# Designing a minibinder for ribonuclease VapC

The target is ribonuclease VapC from Gammaproteobacteria.

Target sequence: MLVDTDVLIWSFRGRESARAAIDEASPVALSIITYMELVQGVHNKVELQRLRASIRTQDWQIAGLTEEVGARATTYVEAYALSDGLGLADALIAATATLRGDALLTGNTRHYRCIPGLVLVSYVPD

Starting binder: PSAYERASPETRRRFDELDARVERAFQAGDGSEEEIEEWDREARAILAENPELQDDLSDIFMMLGALSRNARLRRAAR

Predicted starting complex, target first:
């Protein structure tokens, strides 16, 4: 299952419900967009190495941006940016999920609702 | 004791107030660009004055990044 950035942040903040949701989503994958968003929150190479080690220890896979992901995300932006406010990051994450045949675990289901064929698994913090 | 626990009571109050405001906005999926920029400046000020709190501040910066993504979408829709 592809895990969205917000669920991972809740897990890092110690929410047991987020950890449980991620465990249930095994095998876990992250979009490289999600990985880059997490990296933007670290401040030095030691923190970066800890983040990378955590991903490796958990055996989480990072799904890269392929030509096919870019093309599908472009189609989503063309279709839904004006009507639904679909963002660039959301389009790339959604395209990654649909091309892999993965459901997306997210607390931001309203962001992705417009995407046809995307299976959403909702996480609500608490 | 953690760096947070060793921090002065004043530093802990600044940290806790910032953390609560950012988390509330993150959970709600809101926050103006101006608010997010103000919170980012405060987080950076705390870090500059207390470099040992870098680990404690990391998830606040991650939340601010996620909030910034959402705020840019709202601005573009105007």
């Amino acid at each position: 299952m592809l895990v969205d950035t917000d669920v991972l942040i809740w897990s890092f903040r110690g929410r047991e419900s987020a950890r449980a949701a991620i465990d249930e989503a095994s095998p876990v994958a992250l979009s490289i967009i999600t990985y880059m968003e997490l990296v933007q929150g670290v401040h030095n190479k030691v923190e970066l190495q800890r983040l990378r080690a955590s991903i490796r220890t958990q055996d989480w896979q990072i799904a890269g941006l392929t030509e096919e992901v870019g093309a599908r995300a472009t189609t989503y932006v063309e279709a839904y940016a004006l009507s639904d406010g679909l963002g660039l990051a959301d389009a790339l994450i959604a395209a990654t999920a649909t091309l892999r045949g993965d459901a997306l675990l997210t607390g931001n289901t309203r962001h992705y609702r417009c995407i046809p064929g995307l299976v959403l698994v909702s996480y609500v913090p608490d | 004791p953690s760096a947070y626990e060793r921090a002065s009571p004043e530093t802990r109050r600044r940290f806790d107030e910032l953390d609560a405001r950012v988390e509330r906005a993150f959970q709600a999926g809101d926050g103006s660009e101006e608010e997010i920029e103000e919170w980012d400046r405060e987080a950076r000020a705390i870090l500059a004055e207390n470099p040992e709190l870098q680990d404690d501040l990391s998830d606040i910066f991650m939340m601010l990044g996620a909030l910034s993504r959402n705020a840019r979408l709202r601005r573009a829709a105007r």

All structures and changes in binding described here are computational predictions, and none has been confirmed by measurement.

## Helix 3 and its neighbours

Q: Does a candidate with D19S, D55N, F61Q and M63L hold onto the target as well as the starting binder?

A: No, it is predicted to hold far less well. In the starting binder, D19 on helix 1 forms a salt bridge with the target's R13. On helix 3, D55 lies by the target's E47 and R50, F61 rests against its G41 and H43, and M63 leans on its R13. The candidate has no reliable modelled placement, so its contacts are unknown. The starting binder remains the working design.

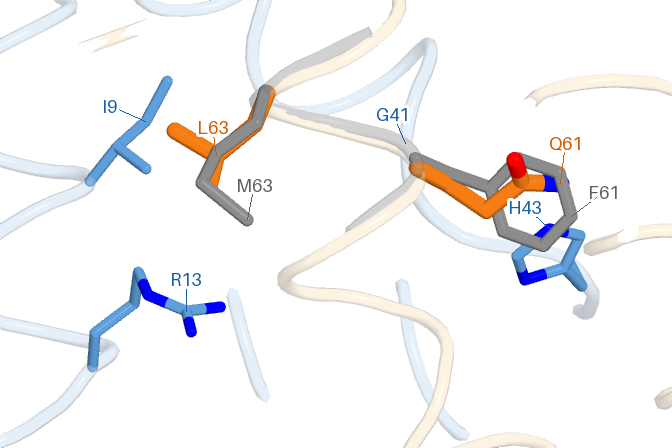
F61Q and M63L are overlaid on the earlier pose near I9, R13, G41 and H43, with old side chains gray, new ones orange and target residues blue. Here and below, any dashes link polar atoms that lie close in one sampled model; a bond that most other predictions lack is treated as absent in the text.

Q: Is there any binding benefit from L47V, S58A, I60T and A66S?

A: None, the set is a large predicted liability. The binder's L47, on helix 2, normally lies against the target's H43, while the other three residues, on helix 3, only graze the target. Again no trustworthy pose emerges to show which replacement matters, and all are dropped.

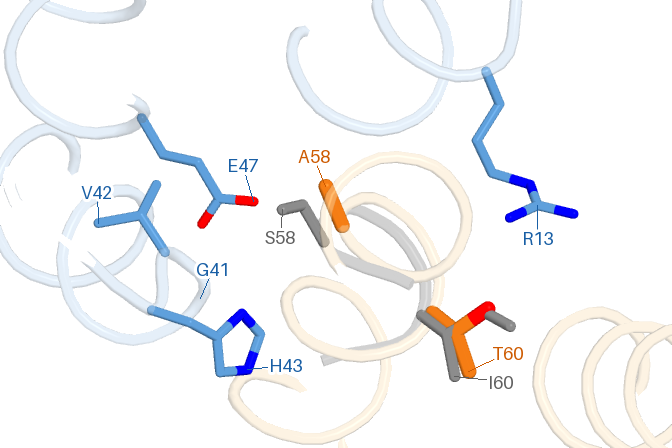
S58A and I60T are overlaid on the earlier pose near the target's R13, G41, V42, H43 and E47.

Q: Do Q27E, G29Q, D59T and G65N reduce the binder's affinity?

A: No, predicted affinity rises sharply. The binder's E27 keeps glutamine's contacts with the target's W10 and P125. Q29, in a binder loop, hydrogen-bonds to the target's N108 and G107 backbone, which glycine did not reach. T59 trades a salt bridge with the target's R13 for a hydrogen bond and nestles against both F12 and R13, while N65 brushes the target's Q40 and G41. The added reach plausibly helps, though the credit cannot be divided. All four enter the working design.

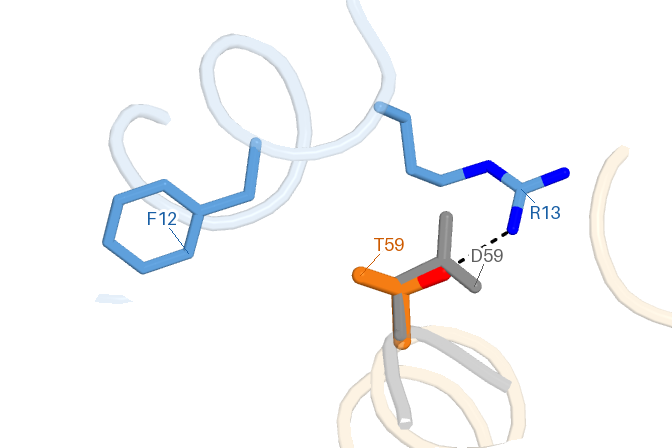
D59T is shown beside the target's F12 and R13.

Q: What is the verdict on D55G: tighter, looser or the same?

A: Tighter, by prediction. The binder's D55 has a salt bridge with the target's R50 and a backbone hydrogen bond to its E47, but also sits close to E47's negative charge. Glycine gives up those bonds and only skims E47. Relief from repulsion may outweigh the losses; the earlier D55N also removed the charge, but three other changes obscured its effect. G55 is carried forward.

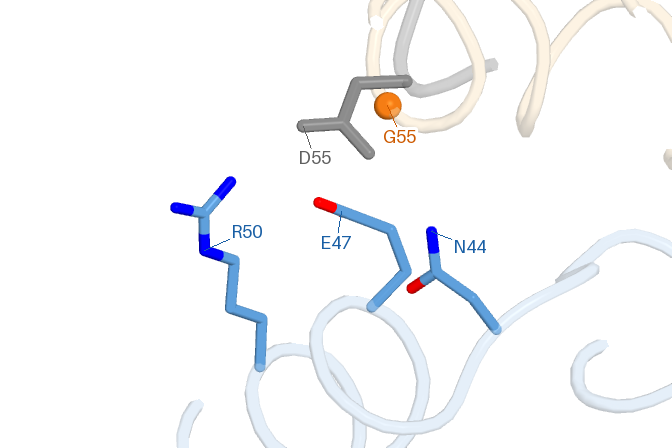
D55G is shown with the target's N44, E47 and R50.

Q: Does the M62A candidate hold on as well as the working design?

A: No, its predicted hold is much weaker. M62, on the binder's helix 3, spans the target's I9 and L38, whereas alanine reaches only I9. This hydrophobic patch appears to need a long nonpolar side chain, and new hydrogen bonds from binder positions 54 and 55 do not compensate. M62 stays.

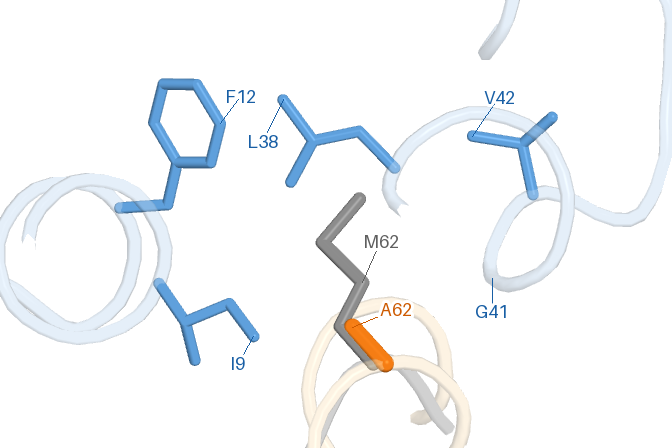
M62A is shown among the target's I9, F12, L38, G41 and V42.

## Around the target's W10, F12 and R13

Q: Do E23D and L47N bring any binding benefit?

A: None, they are a predicted liability. On the binder's helix 1, D23 keeps glutamate's contact with the target's W10 and its salt bridges to R13 and R15. The binder's N47, however, loses touch with the target's H43, and its Q29 loses its hydrogen bonds to G107 and N108. Those losses could explain the decline, but neither replacement is tested alone. Neither is kept.

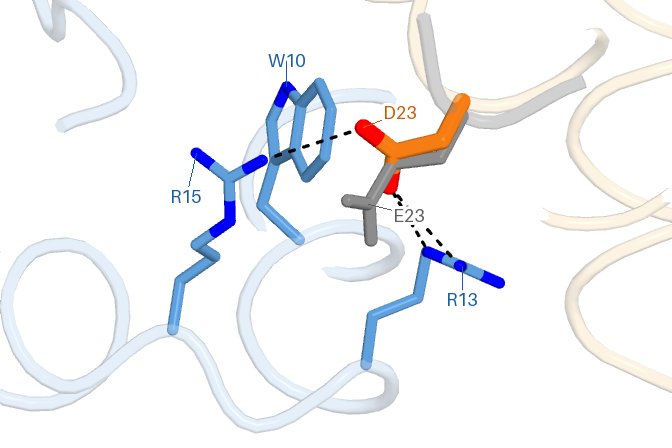
E23D is shown facing the target's W10, R13 and R15.

Q: Do E23F and T59Y lower affinity for the target?

A: Yes, predicted affinity falls steeply. The binder's E23 and T59 both make polar bonds to the target's R13. Aromatic rings remove the negative charge at 23 and add bulk at 59, which may crowd the site, but there is no dependable pose to check this against. Both are discarded.

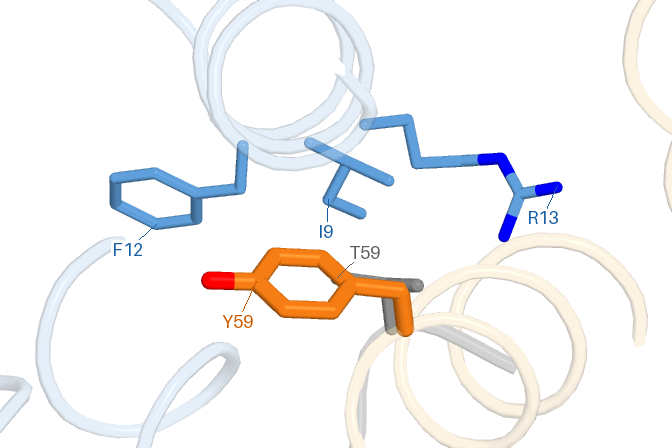
T59Y is overlaid on the earlier pose beside the target's I9, F12 and R13.

Q: Does M63L alone make binding tighter, looser or the same?

A: Much looser, in the prediction. Like methionine, the binder's L63 rests against the target's R13, and it also reaches I9, while the binder's F26 loses its own contact with I9. Branched leucine may fit this space less well than flexible methionine, though the contacts do not fully explain so large a drop. It may also have contributed to the first candidate's result. M63 stays.

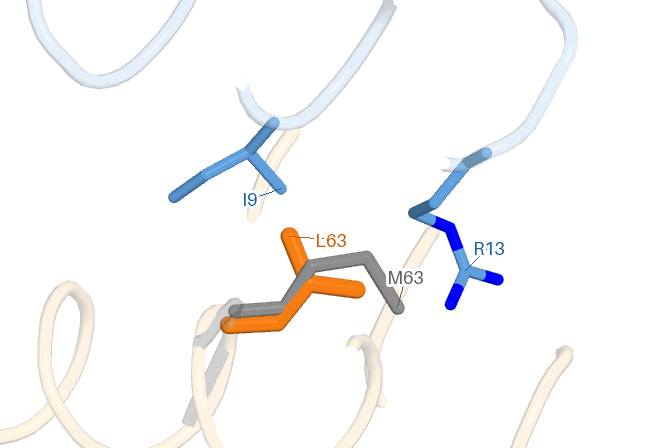
M63L is shown next to the target's I9 and R13.

## The target's H43 loop and nearby helices

Q: With Q54L and F61S, does the binder still hold on as well?

A: No, it is expected to hold far less well. The binder's L54 keeps glutamine's contacts with the target's H43 and E47 but loses N44. S61 still meets the target's G41, yet offers H43 a hydrogen bond where phenylalanine offered a broad ring face. Losing that surface is a plausible cost, although the two effects cannot be separated. The working design is unchanged.

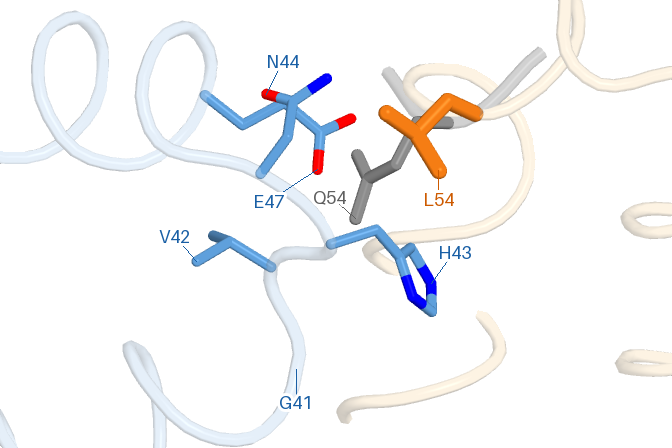
Q54L is shown with the target's G41, V42, H43, N44 and E47.

Q: Is there any binding benefit from T59Q?

A: None, it is a severe predicted liability. The binder's Q59 retains contact and a hydrogen bond with the target's R13, but bonds to the F12 backbone instead of nestling against F12. Farther along helix 3, N65 loses a hydrogen bond to the target's Q40 backbone and L73 leaves its G87. Compact threonine may seat the helix better, which also fits the result with tyrosine. T59 is retained.

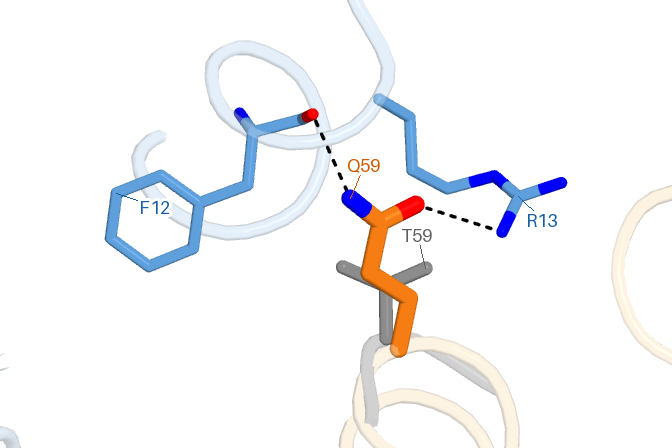
T59Q is shown against the target's F12 and R13.

Q: Do F26V and Q54H reduce affinity?

A: Yes, computed affinity drops a long way. F26, on the binder's helix 1, covers the target's D6, I9 and W10, while the smaller valine touches only W10. The binder's H54 hydrogen-bonds to the target's N44 and E47 but loses H43. The shrunken footprint at 26 is a likely contributor, though it is not isolated. Neither replacement is adopted.

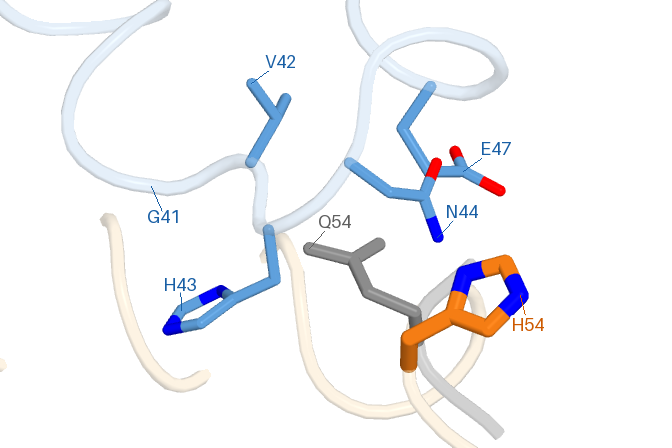
Q54H is shown with the target's G41, V42, H43, N44 and E47.

## Helix 1 and the ends of helix 3

Q: What is the verdict on E27V, F61L, R69L and L73S: tighter, looser or the same?

A: Far looser, as modelled. The binder's V27 keeps the target's W10 but loses P125 and the salt bridge that E27 makes with R15 in the working design. L61 preserves contact with the target's G41 and H43. L69 touches the target's E37 but cannot form arginine's salt bridges to E37 and D90, and S73 only grazes G87 and L88. Lost charge pairing probably contributes, and the set is dropped.

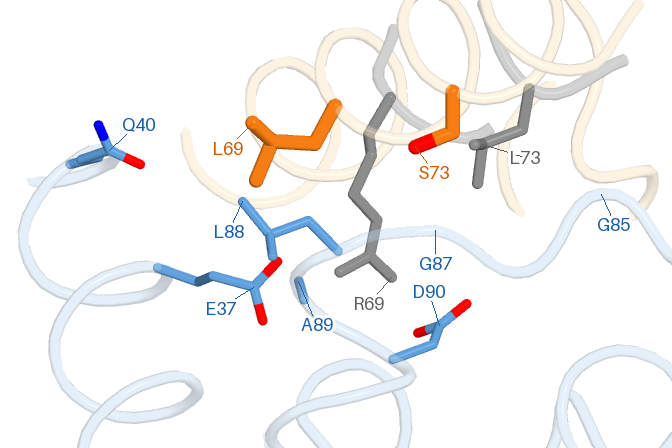
R69L and L73S are shown near the target's E37, Q40, G85, G87, L88, A89 and D90.

Q: Does a candidate with E23M, F26S, Q54L and F61Y hold on as well as before?

A: No, its predicted grip is far weaker. The set removes the binder's acid facing the target's R13 and R15 and its ring over I9 and W10, and alters two residues beside the target's H43. With no credible placement, the cause remains open. None is carried forward.

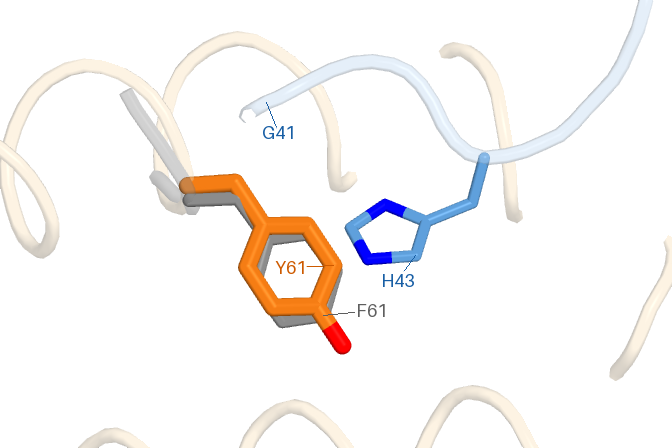
F61Y is overlaid on the earlier pose beside the target's G41 and H43.

Q: Does D19M offer any binding benefit?

A: None, the prediction makes it a major liability. Methionine on the binder's helix 1 can lie against the target's R13 but cannot replace aspartate's salt bridge. The binder's T59 also loses its hydrogen bond to R13, and its L47 loses the target's H43. This lone replacement suggests that negative charge at 19 helps anchor the interface. D19 stays.

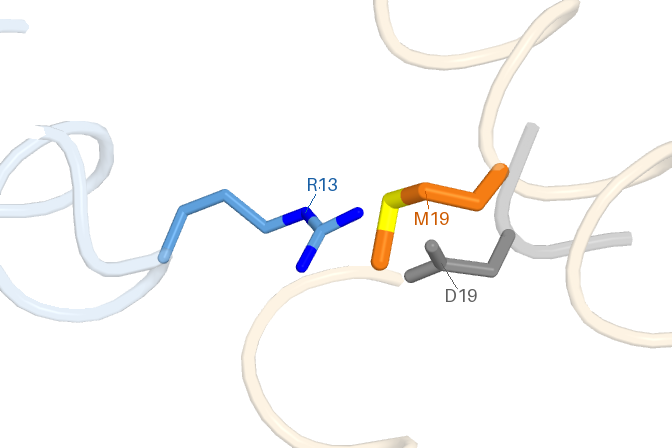
D19M is shown beside the target's R13.

Q: Do Q54A and N70D reduce the binder's affinity?

A: No, predicted affinity increases. The binder's A54 gives up glutamine's close fit with the target's H43, N44 and E47, only brushing the latter two. Farther along helix 3, N70 merely grazed the target's H111, whereas D70 hydrogen-bonds to it and forms a salt bridge with R110. That pairing is an appealing explanation, but the replacements are only tested together. Both join the working design.

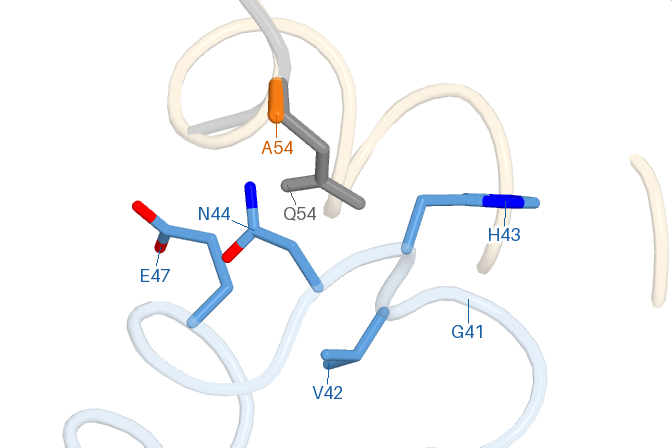
Q54A is shown with the target's G41, V42, H43, N44 and E47.

## Helix 2 and the flanks of the site

Q: Do R44H and L47Q make binding tighter, looser or the same?

A: About the same, by prediction. On the binder's helix 2, H44 sits more closely against the target's H43 than arginine did, and Q47 keeps leucine's contact with H43 while adding a hydrogen bond. The new bond may merely replace one with water. The working design keeps R44 and L47.

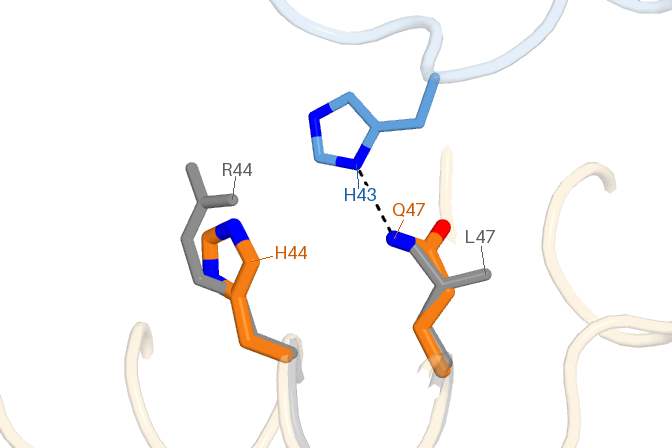
L47Q and R44H are shown around the target's H43.

Q: Does the binder hold on as well with D19G, E23Q, F26R and L47I?

A: No, it is predicted to hold much less well. The binder loses both acids facing the target's R13, gains a positive charge in place of the ring over I9 and W10, and changes shape beside H43. That looks like a poor match for a basic, partly hydrophobic surface, but no reliable pose is available to show it. The set is dropped.

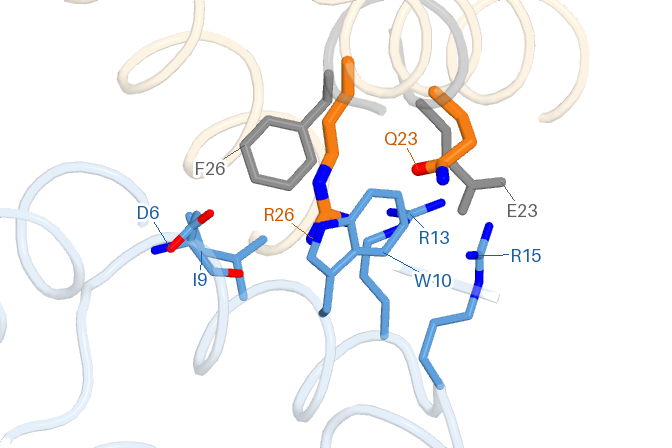
E23Q and F26R are overlaid on the earlier pose near the target's D6, I9, W10, R13 and R15.

Q: Is there any binding benefit from S58T and R74K?

A: No benefit and no harm are predicted. On helix 3, T58 skims the target's G41, V42 and E47 just as serine does, and K74 leaves a positive charge near the target's R110, as arginine does. These conservative replacements change little and are not adopted.

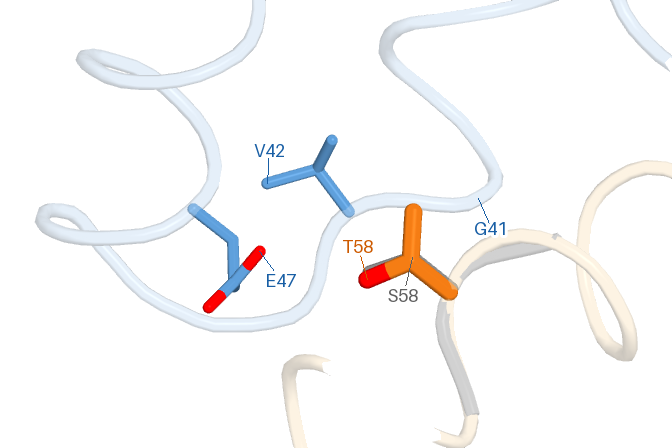
S58T is shown near the target's G41, V42 and E47.

Q: Do E23D, E27I, Q29G and G55D reduce affinity?

A: Yes, predicted affinity decreases, and the binder is modelled in a different pose. Its D23 pairs with the target's R50 instead of R13 and R15, I27 and G29 make no lasting contact, and D55 hydrogen-bonds to the target's H43. Losing E27's salt bridge to the target's R15 and Q29's bonds to G107, N108 and R110 may loosen the original placement. None is kept.

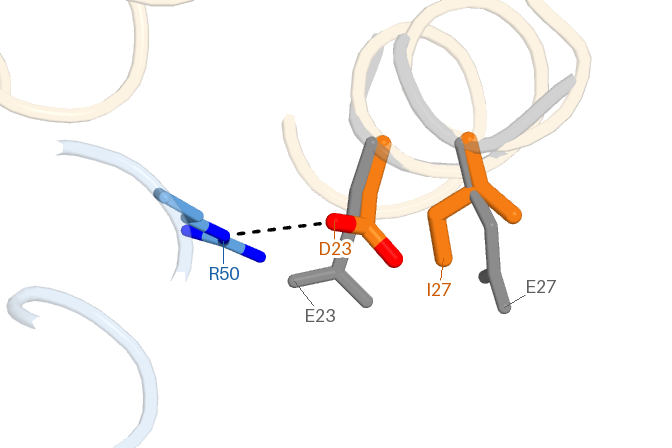
E23D and E27I are shown near the target's R50, with the old binder overlaid on the new pose.

## What VapC wants from a binder

The best design carries Q27E, G29Q, Q54A, D55G, D59T, G65N and N70D. It is predicted to bind far better than the starting binder, with a confidently modelled interface.

Final binder: PSAYERASPETRRRFDELDARVERAFEAQDGSEEEIEEWDREARAILAENPELAGDLSTIFMMLNALSRDARLRRAAR

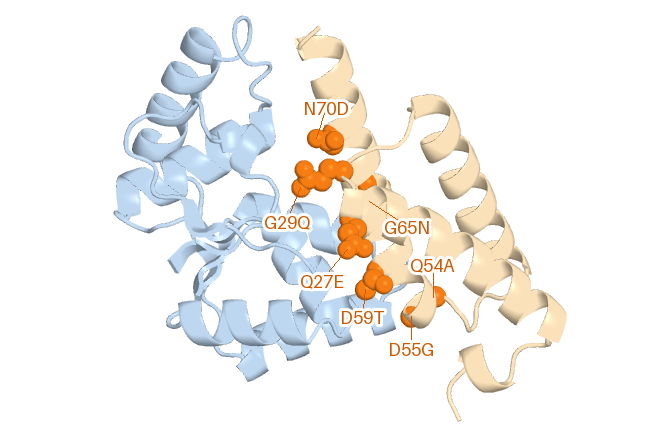
The whole final complex is shown with the target pale blue, the binder pale orange and side chains that differ from the start as orange spheres.

The predictions favor acids at binder positions 19, 23 and 27, facing the target's R13 and R15, with the clearest evidence at 19. They favor methionine at 62 across the target's I9 and L38, and methionine at 63 and compact threonine at 59 beside its R13. Each of these three preferences is backed by a single replacement.

Grouped replacements give less certain support for phenylalanine at 26 over the target's I9 and W10, and at 61 against its G41 and H43. The same holds for the binder's Q29 reaching the target's G107 loop, N65 by the Q40 backbone, R69 pairing with E37 and D90, and D70 meeting R110 and H111. Small residues suit binder positions 54 and 55, while 44, 47, 58 and 74 tolerate some variation.

The predictions argue against an acid at 55 beside the target's E47, a longer side chain at 59, alanine at 62, leucine at 63 and stripping the acids that face R13. Extra hydrogen bonds alone do not ensure better predicted binding, especially when close nonpolar contact is lost in exchange.